Client: The target is the ChsH2 C-terminal OB-fold domain-containing protein from Geobacteraceae, possibly just one domain of it: MSVSSGGGREMERRGTIYTYSVVHSGIGAFQEITPYVLAVVEENMKKRMARVVGYSDKTAITIGMEVTFLTDDERGNPVYTFG

The starting nanobody is: QVQLQESGGGLVQAGGSLRLSCAASGSISAGDIMGWYRQAPGKQREFVAISHGGYKLYAGSVKGRFTISRDNAKNTVYLQMNSLEPEDTAVYYCNVRIDGLQYWGQGTQVTVSA

This is the structural model for those sequences.
């Protein structure tokens, strides 16, 4: 992957939720990370397991909704956000 | 259409603090995603933090040390960086996401000496 120079405008990456689960119980010491959404997100015809952040009790999740790519985590797994 | 200007970078000793600012020209809504990424020489650009409405997300390597905040009236996002380590040395880029597009600033250099 090439090094990007600063400045500019580009399309943001988006994916769509193929299936999901809302995880309510994590390992007990990590209360801040629950509840959270694990989803299979399709982007560029590839389905990957991803975390979707920004979940709240007002978040309506539907199959096929778009989510916005934020980053890959340190293990290379994608992280998206609602909205 | 949107231009971003980072400021606040510089040279600091390990353990020190810096505050980065990024002012956006153009229309930014409170719900638009604003954030920070960084790139060290020879490495890929990596995520640092985002602010989306009231939600904030941090990379694990900076959580607890860095704080993102924004002033919507000034179209400005900030990154407070405390307890800096040499591994935080990088060019820091502001990022704003609007209507399917993302915009990048020119970057500001942060150098943390041992």
């Amino acid at each position: 992957m090439s090094v990007s120079s600063g400045g500019g405008r580009e399309m943001e990456r988006r994916g769509t939720i193929y299936t999901y689960s809302v995880v309510h119980s994590g390992i007990g010491a990590f209360q801040e990370i629950t509840p959270y959404v694990l989803a299979v997100v399709e982007e560029n015809m590839k389905k990957r397991m991803a975390r979707v952040v920004g979940y709240s009790d007002k978040t309506a999740i539907t199959i096929g909704m778009e989510v916005t790519f934020l980053t890959d985590d340190e293990r290379g797994n994608p992280v998206y956000t609602f909205g | 259409q949107v231009q971003l200007q980072e400021s606040g970078g510089g040279l600091v000793q390990a353990g020190g603090s810096l505050r980065l600012s990024c002012a956006a020209s153009g229309s930014i809504s409170a719900g638009d995603i604003m954030g920070w990424y960084r790139q060290a020489p020879g490495k890929q650009r990596e995520f640092v933090a985002i602010s989306h409405g009231g939600y904030k997300l941090y990379a694990g390597s900076v959580k607890g040390r860095f704080t993102i905040s924004r002033d919507n009236a000034k179209n400005t996002v900030y990154l407070q960086m405390n307890s800096l380590e040499p591994e935080d040395t990088a060019v820091y880029y502001c990022n704003v996401r609007i209507d399917g597009l993302q915009y990048w600033g020119q970057g500001t250099q942060v150098t943390v000496s041992a």

Where do they meet?

Consultant: Numbering runs sequentially along each chain, with no antibody scheme. The nanobody's CDR3 and following framework lie along target Gly6 to Glu12, making backbone hydrogen bonds. CDR2 and nearby framework meet target Val53, Gly54, Leu70 and Thr71. However plausible, all structures and binding effects here are predictions, not measurements. Each variant is built on the reference, the best design so far.

Client: Characterise p.Leu57Ile + p.Arg97Val. Nanobody Leu57 rests on target Val53, while Arg97 touches target Leu70 and hydrogen-bonds to the Phe69 backbone.

Consultant: Predicted binding is severely impaired, so the starting design remains the reference. No reliable complex emerges. Valine cannot make arginine's side-chain hydrogen bond, which may matter, but either mutation could be responsible.

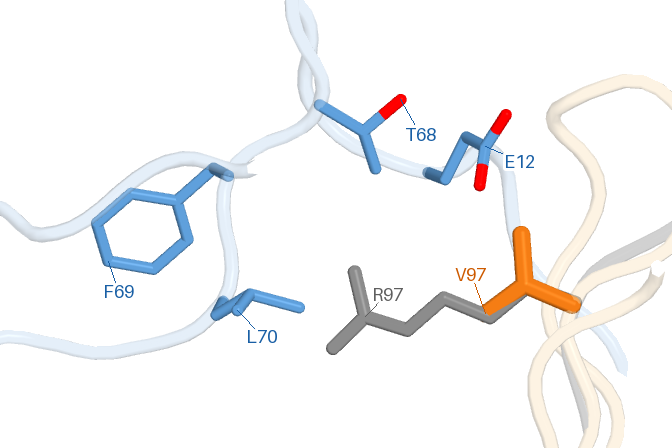
p.Arg97Val overlaid on the reference pose near target Glu12, Thr68, Phe69 and Leu70, with the old side chain gray, the new one orange and target residues blue. Only one of the repeated predictions is pictured each time, with dashes for its possible hydrogen bonds; a bond that most other predictions lack is treated as absent in the text.

Client: I need a binder at least as good as the reference. Does p.Leu57Phe + p.Tyr103Lys clear that bar? Leu57 contacts target Val53, and Tyr103 lies against target Arg9.

Consultant: No, it is predicted to fall short. Phe57 reaches target Arg51 and Val53, but Lys103 finds no lasting partner. The pose shifts, gaining contacts at target Gly54 while losing the hydrogen bonds to the Phe69 and Leu70 backbone. A positive lysine probably makes a poor neighbour for Arg9.

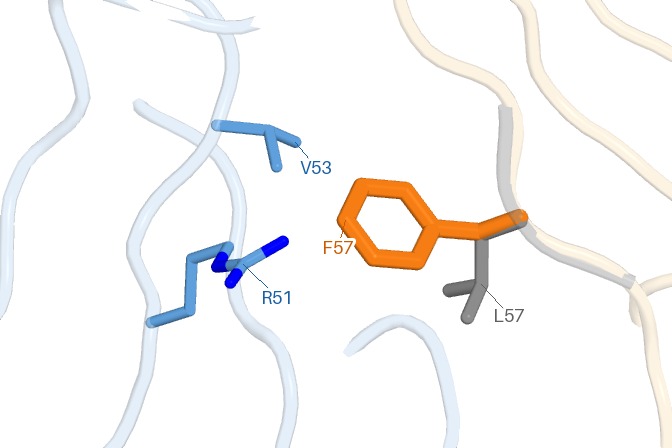
p.Leu57Phe beside target Arg51 and Val53, with the old binder overlaid on the new pose.

Client: Does p.Ile50Gln + p.Gly100Ser undermine what the reference does well? Ile50 sits on target Leu70, and the Gly100 backbone hydrogen-bonds to target Glu12.

Consultant: Yes, the prediction is weaker binding in a different pose. Gln50 only grazes target Val53 and Leu70, and Ser100 has no stable contact. A polar amide may cover leucine poorly, and serine may restrict a loop shape that glycine allows.

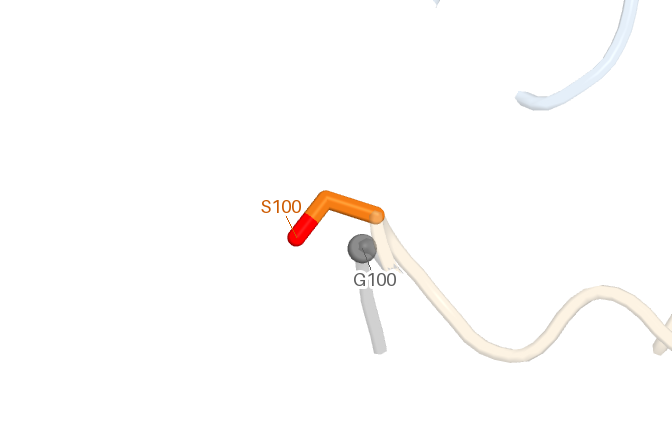
p.Gly100Ser, with the old binder overlaid on the new pose and no target residue near enough to draw.

Client: Assess whether p.Ile50Arg + p.Gln102Glu damages binding. Ile50 covers target Leu70. Gln102 touches target Glu10 and Glu12, hydrogen-bonding to Glu10 through both backbone and side chain.

Consultant: It does; predicted binding suffers greatly, and no dependable pose forms. Both changes look unfavourable: one brings a charge to a hydrophobic contact, and the other puts an acid beside two target acids.

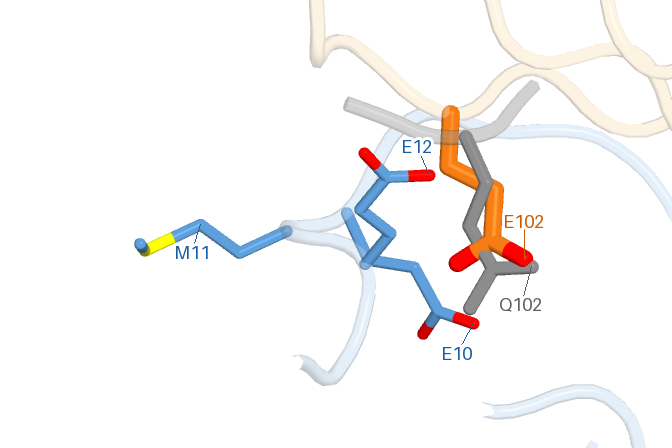
p.Gln102Glu overlaid on the reference pose beside target Glu10, Met11 and Glu12.

Client: What is the outcome of p.Tyr55Phe + p.Tyr103Arg? Tyr55 lies over target Val53 and Gly54, and Tyr103 against target Arg9.

Consultant: Impaired binding is predicted, and the reference stays. The nanobody docks differently, with Phe55 against the target's Ile33, Arg51 and Val53. Arg103, like lysine before it, holds no steady contact. Repulsion from target Arg9 would fit both cases, though losing the Tyr55 hydroxyl could contribute here.

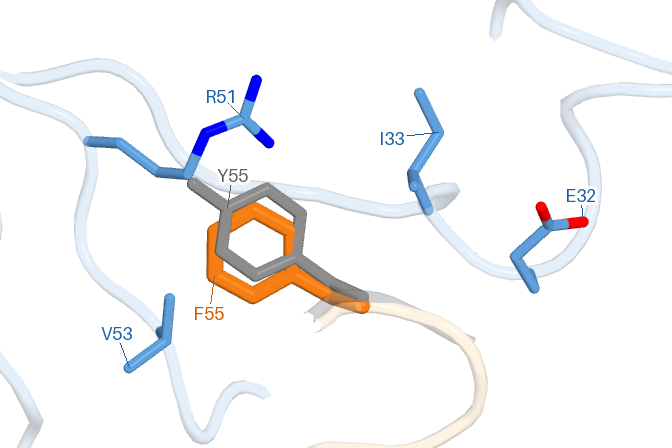
p.Tyr55Phe near target Glu32, Ile33, Arg51 and Val53, with the old binder overlaid on the new pose.

Client: Does p.Arg97His + p.Leu101Trp at least match the reference? Arg97 engages target Phe69 and Leu70, and Leu101 touches target Arg9 and Met11.

Consultant: Yes, it is predicted to surpass it, and becomes the new reference. His97 switches to target Glu12, touching it and forming a hydrogen bond, while Gly100 loses one of its two bonds there. Trp101 spans target Arg9, Glu10 and Met11, and the nanobody's Ile33 gains contact with target Thr68 and Thr81. The broad indole probably covers this strand better than leucine, but I cannot divide the credit between the mutations.

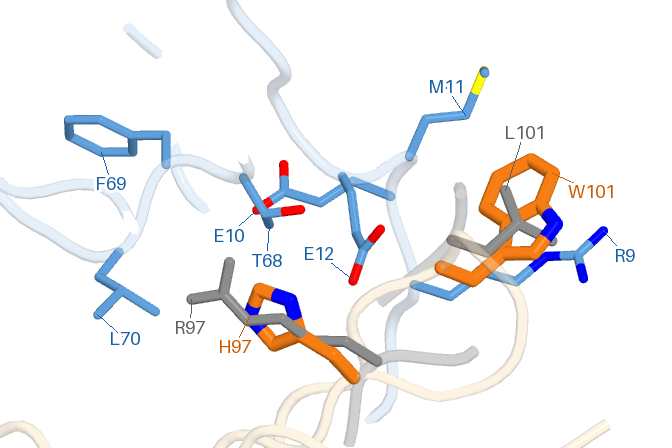
p.Arg97His + p.Leu101Trp among target Arg9 to Glu12 and Thr68 to Leu70.

Client: Does p.His52Ser + p.Gly100Leu undermine this new reference? Here His52 touches and hydrogen-bonds to target Thr81, and Gly100 pairs with the target Glu12 backbone.

Consultant: Yes, the predicted loss is large. Ser52 has no regular partner, and nanobody Ile33 loses target Thr68. Leu100 keeps the backbone bond, and nanobody Trp104 gains contact with target Glu10. Serine may be too short to reach Thr81, or leucine may strain the loop.

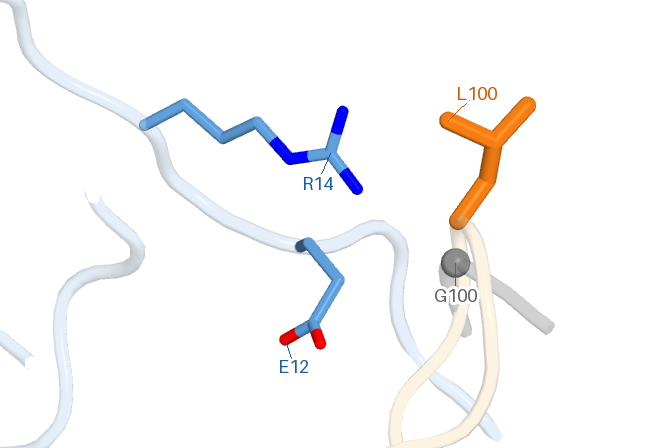
p.Gly100Leu near target Glu12 and Arg14.

Client: Is p.Tyr55Asp + p.Leu57Tyr damaging? Tyr55 rests on target Val53, while Leu57 now only brushes target Arg51, Thr71 and Val79.

Consultant: It is; computed binding suffers. Tyr57 takes over contact with Val53, and Asp55 just skims target Gly54. A short, charged side chain is probably a poor cover for this nonpolar patch, and the neighbouring ring apparently cannot compensate.

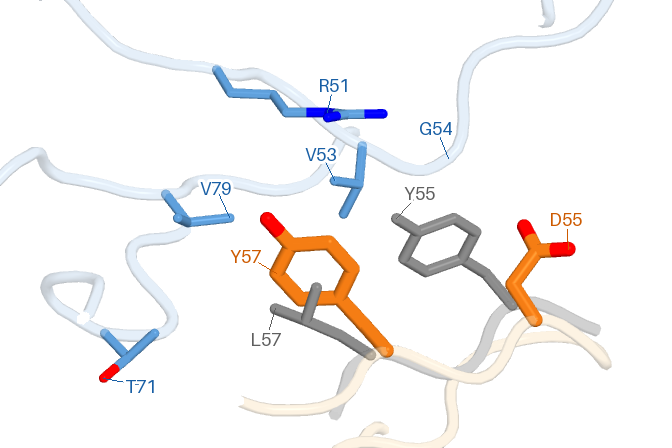
p.Tyr55Asp + p.Leu57Tyr near target Arg51, Val53, Gly54, Thr71 and Val79.

Client: Characterise p.Ile50Tyr + p.Leu57Val. Ile50 contacts target Leu70 and Thr71, and Leu57 lightly touches target Arg51, Thr71 and Val79.

Consultant: Binding is predicted to weaken. Tyr50 reaches target Val53 and Leu70 and hydrogen-bonds to Thr81, while Val57 meets Val53. However, nanobody His52 loses its hold on target Thr81, and nanobody Ile33 leaves target Leu70. The larger ring may displace existing contacts as it makes its own.

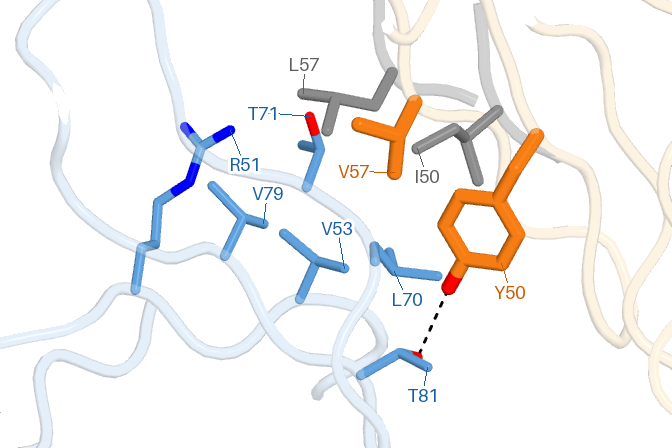
p.Ile50Tyr + p.Leu57Val among target Arg51, Val53, Leu70, Thr71, Val79 and Thr81.

Client: Does p.His97Arg + p.Trp101Phe clear the bar set by the reference? His97 bonds to target Glu12, and Trp101 covers target Arg9 to Met11.

Consultant: No, it falls short in the prediction. Arg97 regains its bond to the target Phe69 backbone and touches Glu12 and Leu70. Phe101 keeps target Arg9 and Met11 but misses Glu10, and nanobody Ile33 loses target Thr68, Leu70 and Thr81. Either the smaller ring or the longer arginine could make the fit less snug.

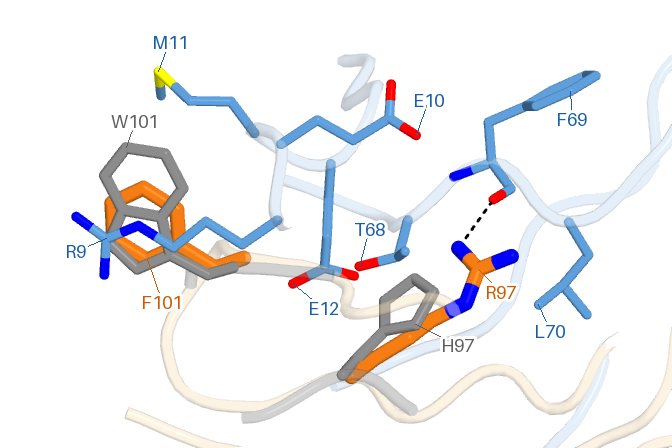
p.His97Arg + p.Trp101Phe among target Arg9 to Glu12 and Thr68 to Leu70.

Client: Does p.Tyr55Trp + p.His97Arg undermine the reference? Tyr55 lies on target Val53, and His97 engages target Glu12.

Consultant: Yes, weaker binding is expected. Trp55 covers target Val53 and Gly54, and Arg97 forms a salt bridge with target Glu12 plus bonds to the Phe69 and Leu70 backbone. Yet nanobody Ile33 again loses target Thr68 and Thr81, and His52 no longer nestles against Thr81. Both returns to arginine share that Ile33 loss, suggesting that compact histidine lets this side settle closer.

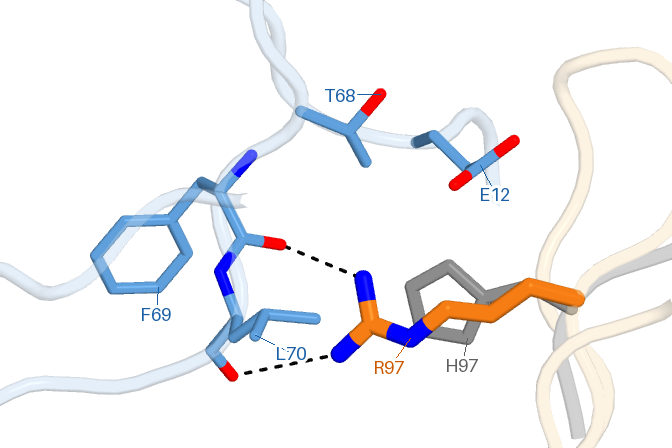
p.His97Arg near target Glu12, Thr68, Phe69 and Leu70.

Client: Assess whether p.Ala59Arg + p.Gln102Asp harms binding. Ala59 grazes target Glu74, while Gln102 touches target Glu10 and pairs with its backbone.

Consultant: It does; predicted binding drops sharply, with no trustworthy pose. Arginine might in principle pair with Glu74, but nothing shows that here. Both variants with an acid at 102 fare badly, consistent with repulsion from target Glu10 and Glu12, although each carries a second mutation.

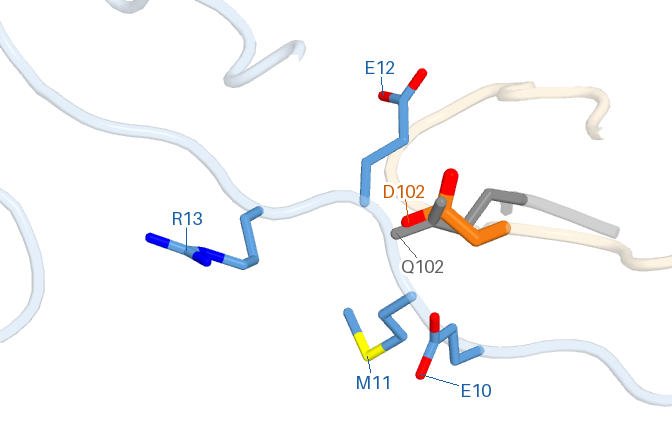
p.Gln102Asp overlaid on the reference pose beside target Glu10 to Arg13.

Client: How does p.Leu57Pro + p.Tyr103Ile fare? Leu57 is in faint contact with target Arg51, Thr71 and Val79, and Tyr103 leans on target Arg9.

Consultant: Predicted binding is impaired. Pro57 meets target Val53 and Ile103 still touches Arg9, but nanobody Ile33 loses target Leu70 and His52 loosens against target Thr81. Proline may distort CDR2, or isoleucine may lack the ring's attraction to arginine. The contacts don't settle which.

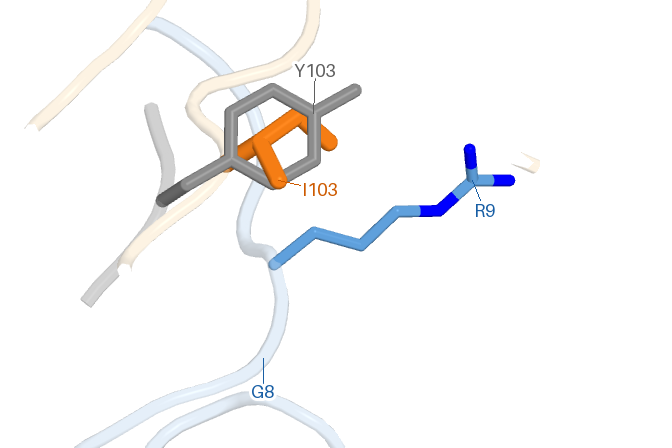
p.Tyr103Ile beside target Gly8 and Arg9.

Client: I need at least the reference's performance. Does p.Leu57Tyr + p.Trp101Glu deliver it? Leu57 skims target Arg51, Thr71 and Val79, and Trp101 spans target Arg9 to Met11.

Consultant: No, it is predicted to fall far short. In a different pose, Tyr57 hydrogen-bonds to target Arg51 and touches Thr71, Asp73 and Val79, but Glu101 makes no lasting contact. Even with target Arg9 available as a partner, a negative charge seems no substitute for a broad hydrophobic surface.

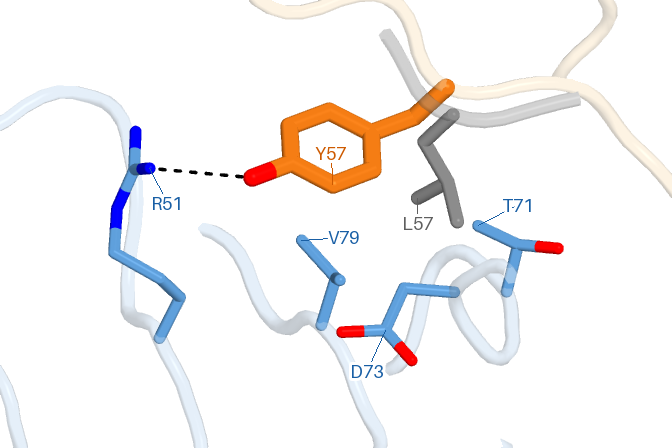
p.Leu57Tyr among target Arg51, Thr71, Asp73 and Val79, with the old binder overlaid on the new pose.

Client: Does p.Trp101Lys + p.Gln102Asn undermine the reference? Trp101 covers target Arg9 to Met11, and Gln102 touches target Glu10 and bonds to its backbone.

Consultant: Yes, severely, by the prediction. The nanobody docks differently, with Lys101 unengaged and Asn102 only brushing target Phe82 and Gly83. Variants with either charge at 101 lose the pose, which suggests that nonpolar packing there helps hold CDR3 on the strand.

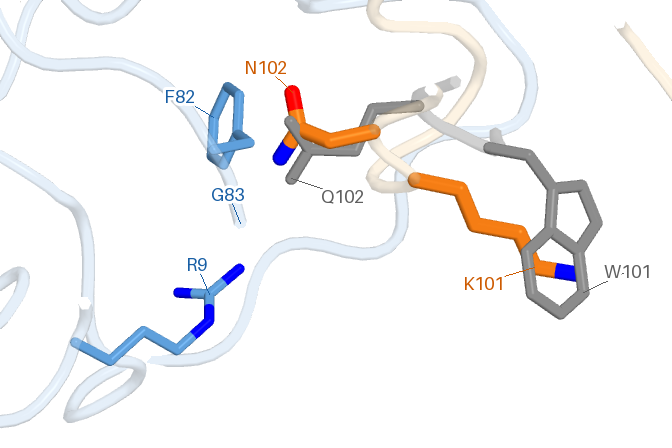
p.Trp101Lys + p.Gln102Asn near target Arg9, Phe82 and Gly83, with the old binder overlaid on the new pose.

Client: Assess whether p.Gly53Pro + p.Gln102Ile damages binding. Nanobody Gly53 has no steady target contact, and Gln102 rests on target Glu10, pairing with its backbone.

Consultant: It doesn't; predicted binding improves, and this becomes the reference. Ile102 keeps the backbone bond and lies against both target Glu10 and Glu12. Its branched side chain favours a strand conformation, which may steady the pairing. Pro53 makes no stable contact but may reshape CDR2: Tyr55 gains target Leu70 and a hydrogen bond to Thr81, and Leu57 settles on target Val53. Meanwhile, His52 gives up its Thr81 bond and nanobody Ile33 loses target Thr68 and Thr81. Either mutation could drive the gain.

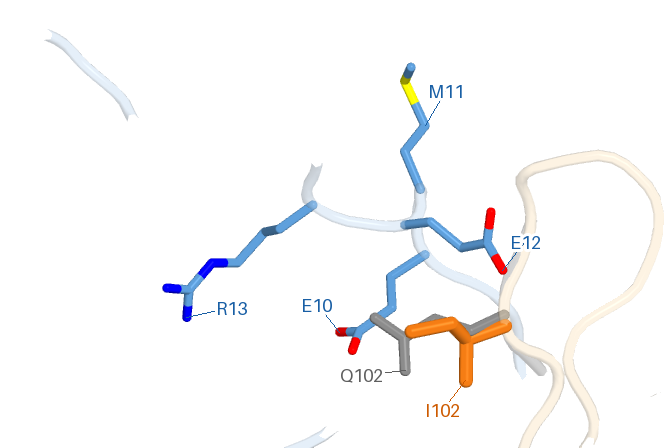
p.Gln102Ile beside target Glu10, Met11, Glu12 and Arg13.

Client: Which design is best overall?

Consultant: The one carrying p.Gly53Pro + p.Arg97His + p.Leu101Trp + p.Gln102Ile. It has a confidently modelled interface and is predicted to bind far better than the start.

Its sequence is: QVQLQESGGGLVQAGGSLRLSCAASGSISAGDIMGWYRQAPGKQREFVAISHPGYKLYAGSVKGRFTISRDNAKNTVYLQMNSLEPEDTAVYYCNVHIDGWIYWGQGTQVTVSA

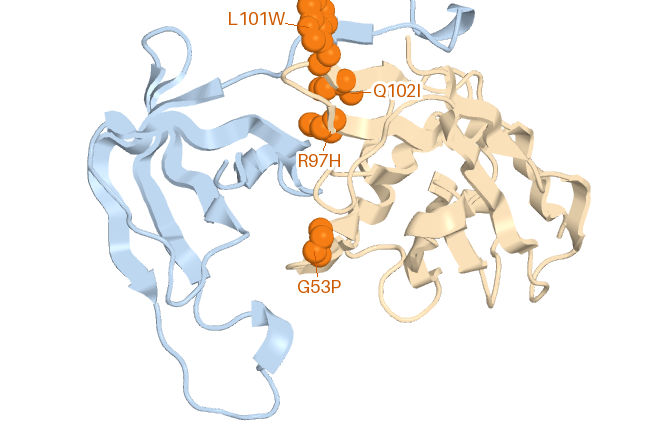
The whole final complex, with the target pale blue, the binder pale orange and side chains that differ from the start as orange spheres.

Client: What does this target want from a binder?

Consultant: The predictions favour two contact regions, though mutations always come in pairs, so individual preferences are inferences. Along target Gly7 to Glu12, nanobody positions 100, 102, 104 and 105 supply backbone hydrogen bonds. The favoured side chains there are compact histidine at 97 for target Glu12, glycine at 100, broad tryptophan at 101 over Arg9 to Met11, uncharged isoleucine at 102 and tyrosine at 103 against Arg9.

Around target Val53, Leu70 and Thr71, they favour hydrophobic cover from nanobody Ile33, Phe47, Ile50, Tyr55 and Leu57, with Pro53 in the loop. Tyr37 adds a hydrogen bond to the target Leu70 backbone, and Tyr55 one to target Thr81.

They argue against charge at 101, acids at 55 or 102, positive residues at 103, and polar or bulky replacements at 50. No variant replacing Leu57 or Gly100 is predicted to help, and new contacts seem worth little when they cost existing packing or the pose.